The target is a tail protein from a viral metagenome, possibly a single domain of it.

Target sequence: MAVTKLAGQGRQNGYNTCVIADEGTTSAAVDTEGYGITGLLIPTIDTANLTFTVSNLSDGTFYTVKDMDGSTFTITAGTGAFAVGSDDLSPLFGYRFIKVVSSATQSTAAVTFTFTLKG

Starting minibinder sequence: NELEKLRQEFKKVEEKDSPENMSPETLMELQDVNHKLMKLFGNEKQRKKLKKAYRAVLEAKSEKDKARAIKRLMKLIEKFMKEAAKEEAKKKHQ

Predicted structure:
Amino acid sequence: MAVTKLAGQGRQNGYNTCVIADEGTTSAAVDTEGYGITGLLIPTIDTANLTFTVSNLSDGTFYTVKDMDGSTFTITAGTGAFAVGSDDLSPLFGYRFIKVVSSATQSTAAVTFTFTLKG
Amino acid sequence: NELEKLRQEFKKVEEKDSPENMSPETLMELQDVNHKLMKLFGNEKQRKKLKKAYRAVLEAKSEKDKARAIKRLMKLIEKFMKEAAKEEAKKKHQ
Repeated sequence: MAVTKLAGQGRQNGYNTCVIADEGTTSAAVDTEGYGITGLLIPTIDTANLTFTVSNLSDGTFYTVKDMDGSTFTITAGTGAFAVGSDDLSPLFGYRFIKVVSSATQSTAAVTFTFTLKG
Repeated sequence: NELEKLRQEFKKVEEKDSPENMSPETLMELQDVNHKLMKLFGNEKQRKKLKKAYRAVLEAKSEKDKARAIKRLMKLIEKFMKEAAKEEAKKKHQ
């Protein structure tokens, strides 16, 4: 679960992943190791709303991330992979451990989410 | 038509990176192809094999094992796309 650094790439050259297992809804925690989040790569999934829980302790309580309005921070995903840039990911900043939560069971295959990081 | 679009997506993955040096972006695109292929075809044996092949990529513990797992997955995708193309061609001549 260590952050993978991309050799020879310069700035913004790291990533880590988490997986929602086949027949699951909630990923294991991705460890950002204190690096800044620059993006999130979202693959094709069985259509769902993605929400996030966070903690600074791997074995601590994970809390649902809210937008500044008090609404749950949510990204809708389905057919078609896409990227989310850092401007839209600011609700996740400052937390070391992040879980991705799907509103629907991912029954077609395990799905891998990639957090791009800068260190 | 859907199958042909998916074949073109797969060819783009093959052209971008080798299994030995596949970027996270290209690997996500490969996962996308695999996911779509599994949804297109109702053959449970094929889906089970594709799921296992992708799981091997996720569980690989070395870069060498990961590259081998990616290579195996890509070969399996190509095989099943060809089988799907044969089945689709048969149905068009009904």

Every structure and binding outcome here comes from a computed prediction of the interface, not from measurement.

The first mutant is Q31F/K36G/M38I, and its predicted binding is improved. All three replacements lie in the binder's helix 2. Q31 rests against target P43 and T112, while the aromatic F31 keeps only T112. G36 gives up the lysine's faint contact with target T44 and T79, and I38 sits on target T108 where methionine sat on A109. Elsewhere, binder K39 loses its salt bridge to target D46, but binder Y54 gains hydrogen bonds to the target backbone at A110 and T112. Better seating of that tyrosine may explain the gain, though no single replacement can be credited. This mutant becomes the baseline.

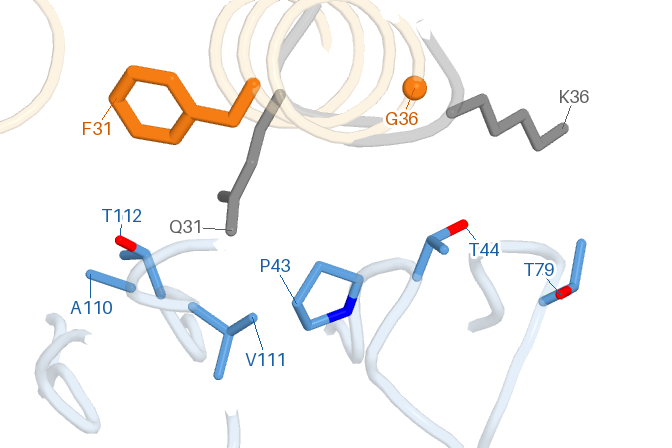
Q31F and K36G near target P43, T44, T79 and T112, with old side chains in gray, new ones in orange and target residues in blue. These views use one predicted model apiece and draw its polar contacts as dashes; the text follows the consensus of the predictions, so the two can differ.

D32A/H35R/F80Y is predicted to impair binding severely, leaving no reliable bound structure. In the baseline, binder D32 hydrogen-bonds to both the side chain and the backbone of T44, in a target loop, and alanine can make neither bond. Binder H35 lies against target T108, where arginine is longer and charged, while binder F80 in helix 4 has no stable target contact. Either change in helix 2 could be responsible.

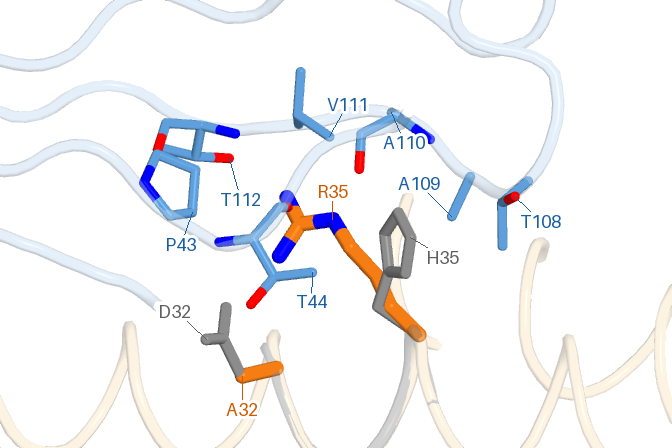
H35R and D32A, overlaid on the baseline pose, near target P43, T44 and T108.

With K51A/Y54W/L58M, predicted affinity is far lower, and the binder cannot be placed with confidence. These replacements alter the contact face of helix 3. Alanine removes the salt bridge from binder K51 to target D22. Tryptophan is bulkier than Y54 and lacks the hydroxyl suited to bonding with target A110 and T112, and methionine alters the hydrophobic contact with target V19. Losing the polar anchors is a plausible cause.

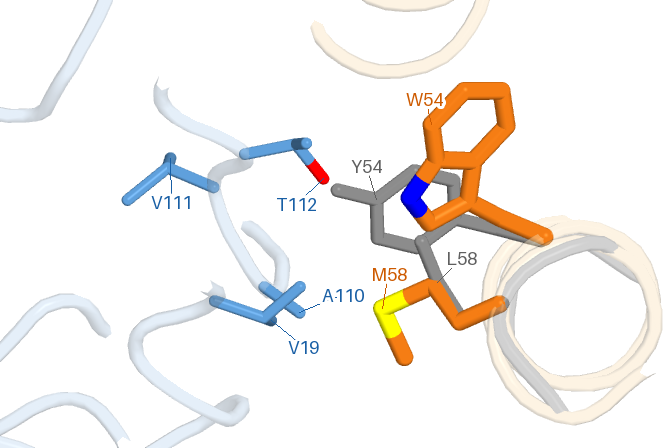
Y54W and L58M, overlaid on the baseline pose, beside target V19, A110 and T112.

D32E/I38T also ranks far lower, with no dependable model of the complex. Glutamate keeps the carboxylate that binder D32 offers to target T44 but holds it one carbon farther out. Threonine puts a smaller, polar group where binder I38 lies on target T108. The two effects cannot be separated here.

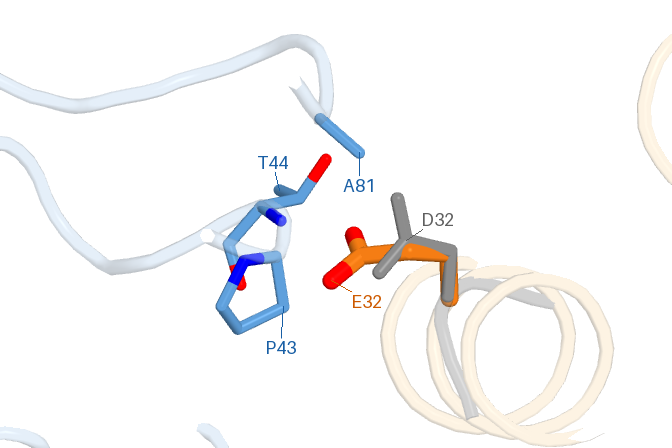
D32E, overlaid on the baseline pose, near target P43, T44 and A81.

Predicted binding is greatly reduced for D32S/K39E/Y54A, whose placement on the target is uncertain. Serine shortens the binder's reach toward target T44, and alanine removes the ring and hydroxyl that engage target A110 and T112. K39E reverses the charge of a binder residue resting on target T108, and might repel target D46, its partner in the starting design.

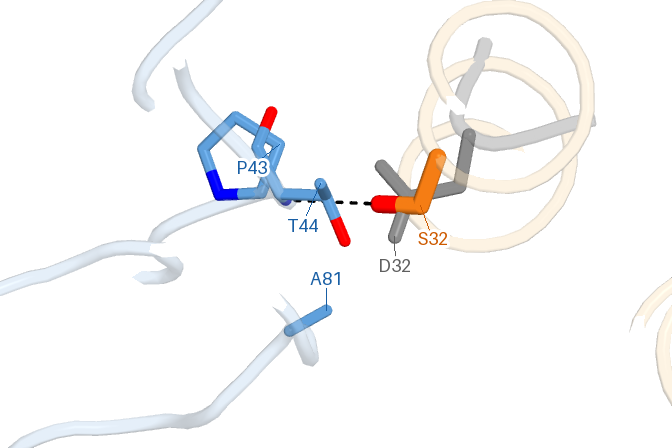
D32S shown with target P43, T44 and A81.

The single replacement K66Y is predicted to impair binding sharply, and no convincing complex emerges. Binder K66, in helix 4, only grazes target Y15, so its contacts do not explain so large an effect. A rigid ring may fit poorly where a flexible, charged chain can adapt. The baseline keeps its lysine.

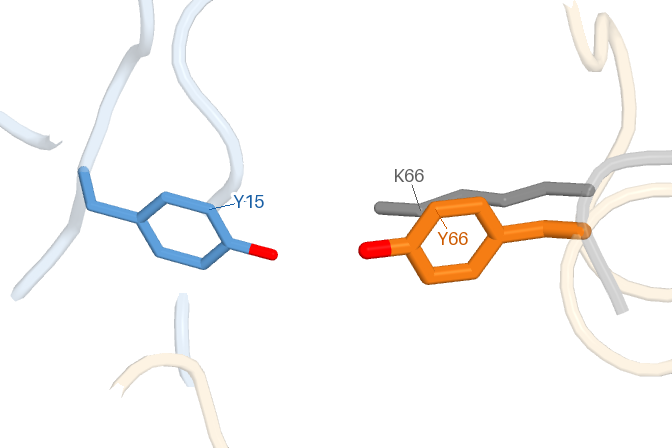
K66Y shown with target Y15.

D17E/L58V ranks higher. Binder position 17 lies in a loop and makes no lasting target contact with either acid. In helix 3, L58 packs against V19 on a target strand, whereas the shorter valine only brushes target V19 and T112. A smaller hydrophobic group might let the helix settle more comfortably, but the contacts show no clear gain. Both replacements enter the baseline.

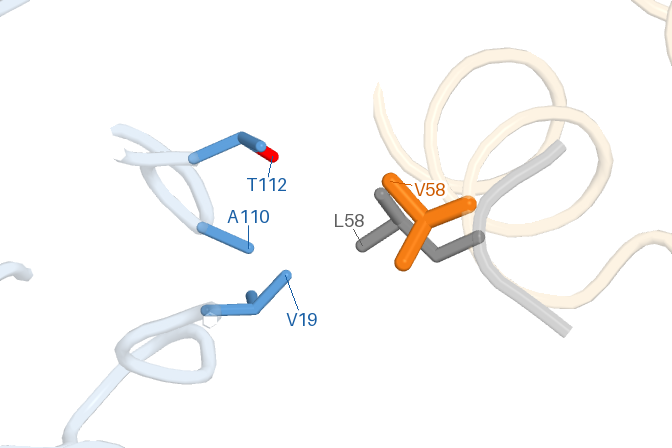
L58V beside target V19, A110 and T112.

For E9K/L40E, predicted binding is essentially unchanged. The first replacement reverses a charge in the binder's helix 1, and the second puts an acid in place of a hydrophobic residue in helix 2. Neither position holds a steady contact with the target before or after, which fits the neutral result. Neither replacement is kept.

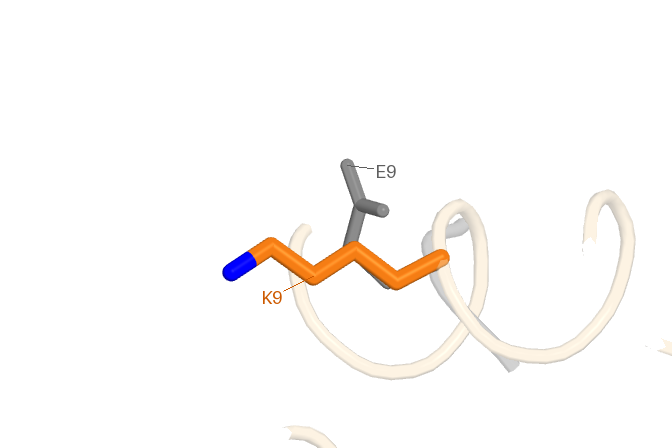
E9K, with no target residue close enough to be drawn.

P24G/Y54K/K66L has much lower predicted affinity and no trustworthy bound arrangement. Binder P24, early in helix 2, rests on the ring of target Y15, and glycine removes that surface while loosening the backbone. Leucine changes the binder's other, lighter contact with the same tyrosine. Lysine at binder position 54 can donate hydrogen bonds, but is probably a poor substitute for a rigid ring that lies on target A110 and holds a hydroxyl at T112.

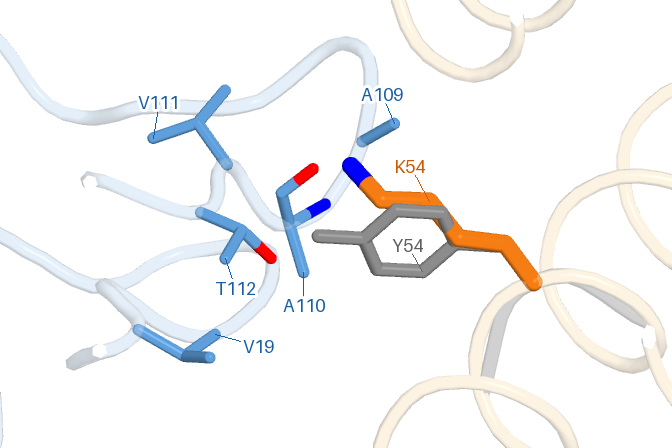
Y54K, overlaid on the baseline pose, near target A109, A110, V111 and T112.

P24K/E25F/M28R likewise ranks far below the baseline, and the prediction settles on no clear complex. Binder P24 contacts target Y15, binder E25 lies against target L41, and binder M28 spreads over target L41, I42, P43 and A81. This patch is largely nonpolar, so bringing lysine and arginine onto it is probably costly. Phenylalanine could suit a leucine neighbor, but any benefit is hidden.

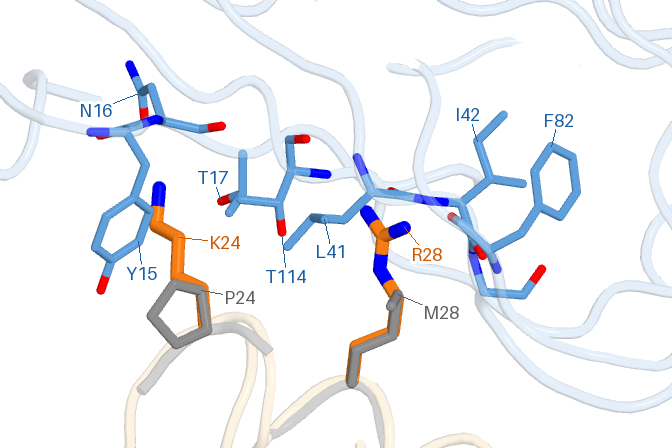
M28R and P24K, overlaid on the baseline pose, near target Y15, L41, I42 and P43.

E25N/D32E/V58S reduces predicted binding, although the complex is still modelled. Binder E32 preserves both kinds of hydrogen bond to target T44 and extends its packing to A81. However, the shorter N25 hardly reaches target L41, the polar S58 only skims target V19, and binder M28 loses target P43. Glutamate evidently fits at position 32, so the thinner contact with nonpolar target residues is the likelier cost.

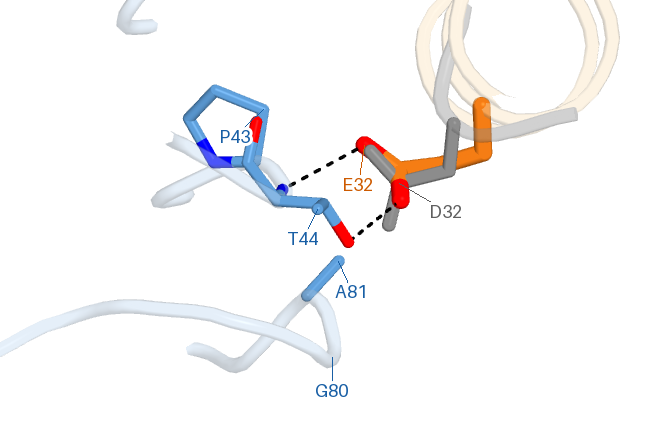
D32E alongside target P43, T44, G80 and A81.

Predicted affinity drops steeply with K39R/K51R/Y54K, for which no reliable docked structure is obtained. The arginines preserve positive charge at the binder's contacts with target T108 and D22, though with larger end groups. Y54K again removes the tyrosine from target A110 and T112. It is the most drastic chemical change and the natural suspect, but the arginines are not cleared.

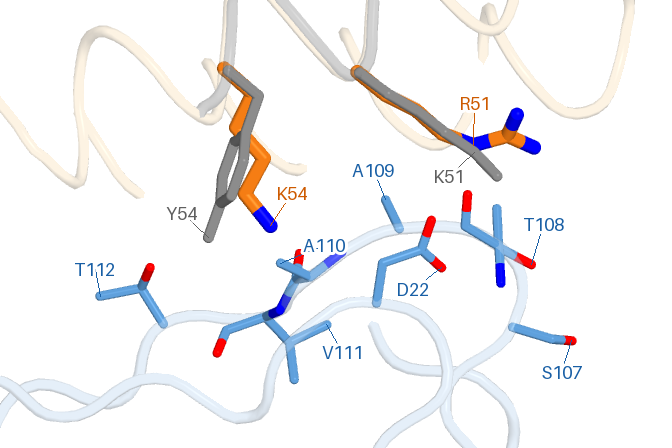
Y54K and K51R, overlaid on the baseline pose, near target D22, T108, A110 and T112.

P24F/E25Y/K39M is predicted to impair binding heavily, and its position on the target is unresolved. Two large rings replace the binder residues that lie against target Y15 and L41, while methionine removes the charge from the binder side chain on target T108. Crowding at the start of helix 2 is one possible explanation, since a nonpolar patch still needs a partner of the right shape.

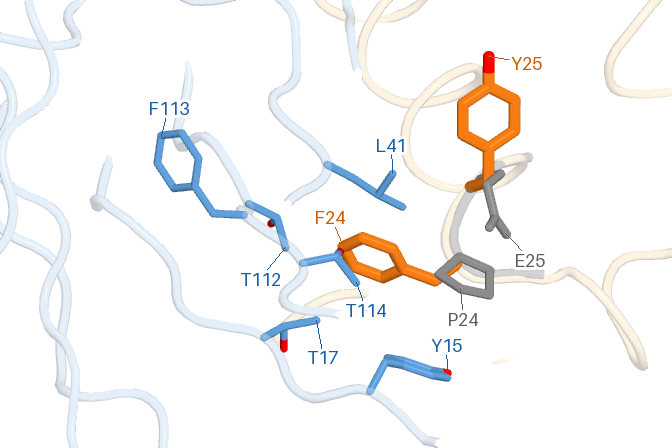
P24F and E25Y, overlaid on the baseline pose, near target Y15, L41 and T114.

P24Q/D32S/Y54L ranks lower. Binder Q24 packs against and hydrogen-bonds to target Y15 and T114, and binder H35 gains hydrogen bonds to target D46. S32 keeps the bonds to target T44 but loses the packing on P43 and T44. L54 makes only glancing contact with target A109 and A110, without the tyrosine's bonds to T112, and binder M28 shifts from target I42 and A81 toward T112. The new polar contacts apparently do not repay these losses.

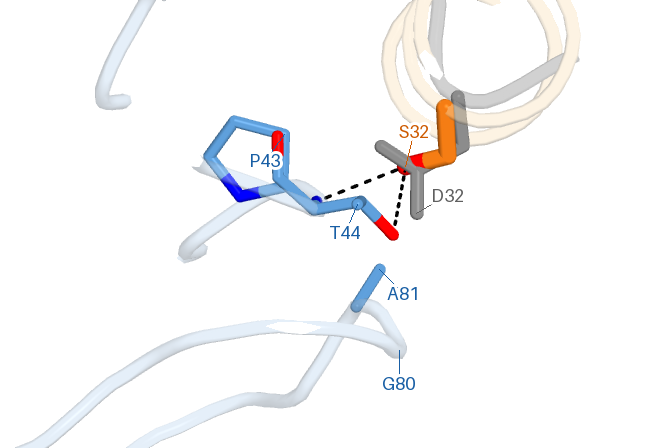
D32S alongside target P43, T44, G80 and A81.

E9K alone is predicted to impair binding. Neither glutamate nor lysine at this position in the binder's helix 1 makes steady contact with the target, so the contacts offer no explanation. The same replacement is neutral when paired with L40E, a reminder that its effect can depend on its company.

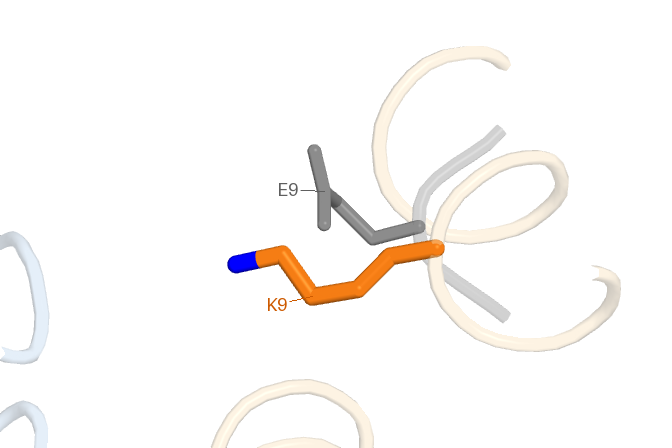
E9K, shown without target residues because none lies nearby.

With E9K/G42L/L73F, predicted binding is improved. None of these binder positions, in helix 1, a loop and helix 4 respectively, has a stable target contact before or after. Yet binder K51 gains hydrogen bonds to the target backbone at S107 and T108 and packs on A109, while binder M28 loses target I42 and binder D32 stops packing on target T44. The larger hydrophobic residues may adjust how the binder's helices sit together. Since E9K alone ranks lower, the gain presumably needs G42L, L73F or both. All three join the baseline.

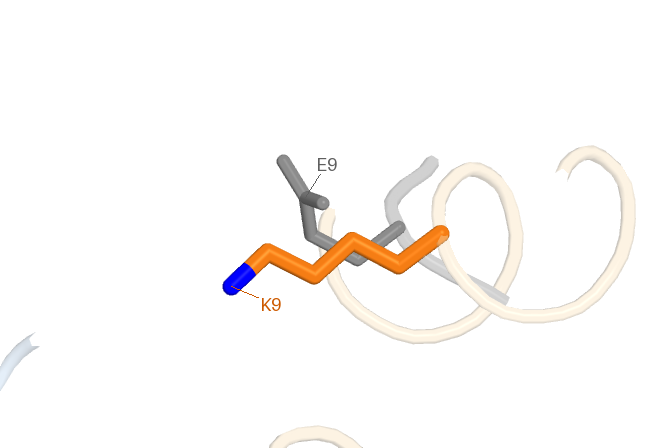
E9K, with no target residue within drawing range.

D32E by itself gives higher predicted affinity. In this baseline, binder D32 hydrogen-bonds to target T44 without packing against the loop. Glutamate keeps the side-chain and backbone bonds and also lies against target P43, T44 and A81, so its extra carbon seems to add useful surface. The gain comes despite binder M28 losing target P43, binder H35 losing target I45 and binder K51 losing its bond to target S107. The earlier mutants containing D32E may therefore have suffered from their other replacements, although their baselines also differ. E32 is carried forward.

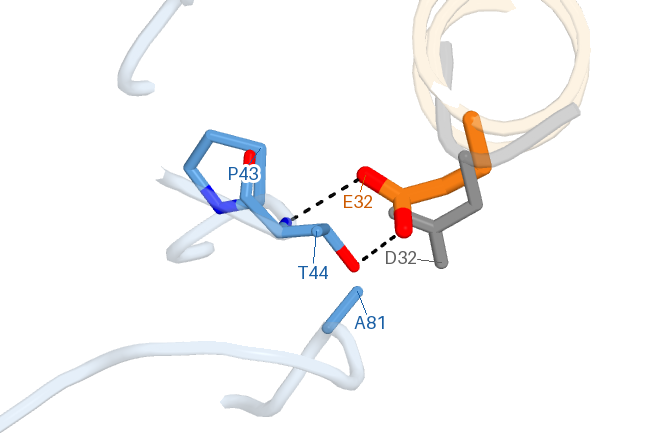
D32E next to target P43, T44 and A81.

H35R reduces predicted binding greatly. Binder H35 packs on target T44 and T108. Arginine keeps those contacts and adds packing on target I45, a hydrogen bond to the T44 backbone and a salt bridge to D46. Its neighbors lose ground, however: binder E32 leaves target P43 and A81, and binder I38 leaves target T108. The long side chain probably disturbs the seating of helix 2, at a cost its own contacts cannot cover. It may also have contributed to the drop with D32A/H35R/F80Y.

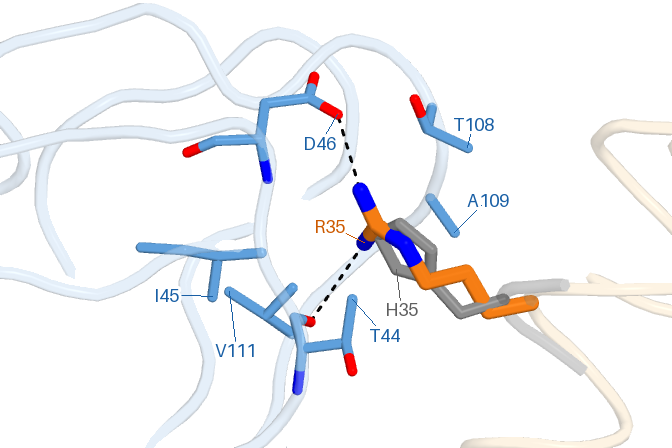
H35R among target T44, I45, D46 and T108.

F31H/E63Y/K66L ranks far lower. Binder H31 trades the phenylalanine's contact with target T112 for packing on P43 and V111 and a hydrogen bond to the T44 backbone. In helix 4, Y63 loses a faint contact with target T4, and L66 loses the hydrogen bond that K66 now makes to target Y15. Binder M28 and H35 regain target P43 and I45, but binder E32 loses P43 and binder Y54 loses its bond to the T112 backbone. The weakened hold on target T112 and Y15 may account for the decline.

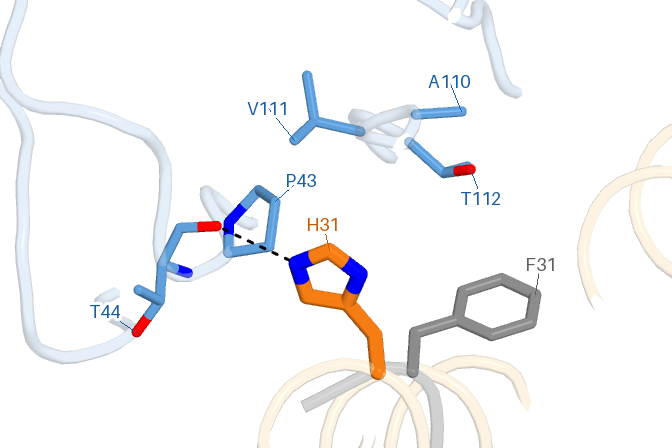
F31H near target P43, T44, V111 and T112.

The best design overall is the baseline reached with D32E alone, which carries E9K/D17E/Q31F/D32E/K36G/M38I/G42L/L58V/L73F relative to the start. Its predicted binding is greatly improved, and its interface is modelled with confidence.

Final sequence: NELEKLRQKFKKVEEKESPENMSPETLMELFEVNHGLIKLFLNEKQRKKLKKAYRAVVEAKSEKDKARAIKRFMKLIEKFMKEAAKEEAKKKHQ

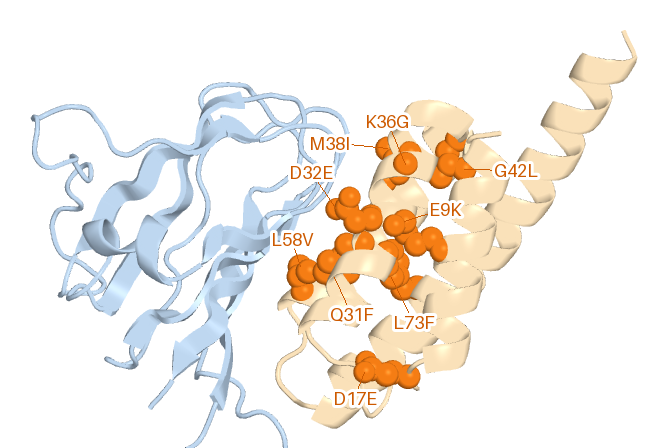
The whole final complex, with the target in pale blue, the binder in pale orange and side chains that differ from the start as orange spheres.

The predictions favor a binder that holds two polar sites on this target and packs closely around them. At target T44, they favor a hydrogen-bonding side chain at binder position 32, with glutamate preferred to aspartate in direct comparison, probably because it also covers target P43 and A81. At target T112, they favor binder Y54, which bonds to the side chain and backbone while resting on A110, with binder F31 also packing on T112. Every mutant lacking that tyrosine ranks lower, though each carries other replacements too.

Around these sites, the favored design places compact P24 on target Y15, E25 against L41, hydrophobic M28 on L41 and A81, and small, nonpolar V58 on V19. Binder H35, I38 and K39 cover target T108, while binder K51 supplies a positive charge for target D22 and binder K66 a hydrogen bond to target Y15.

The clearest replacements to avoid are H35R and K66Y, each strongly disfavored alone. Combined replacements also caution against positive charge or large rings at the start of helix 2, and against polar substitutes at binder positions 38 and 58. Reaching target D46 is not a feature of the favored design, and the predictions suggest that a new hydrogen bond or salt bridge is not worth the loss of neighboring contacts.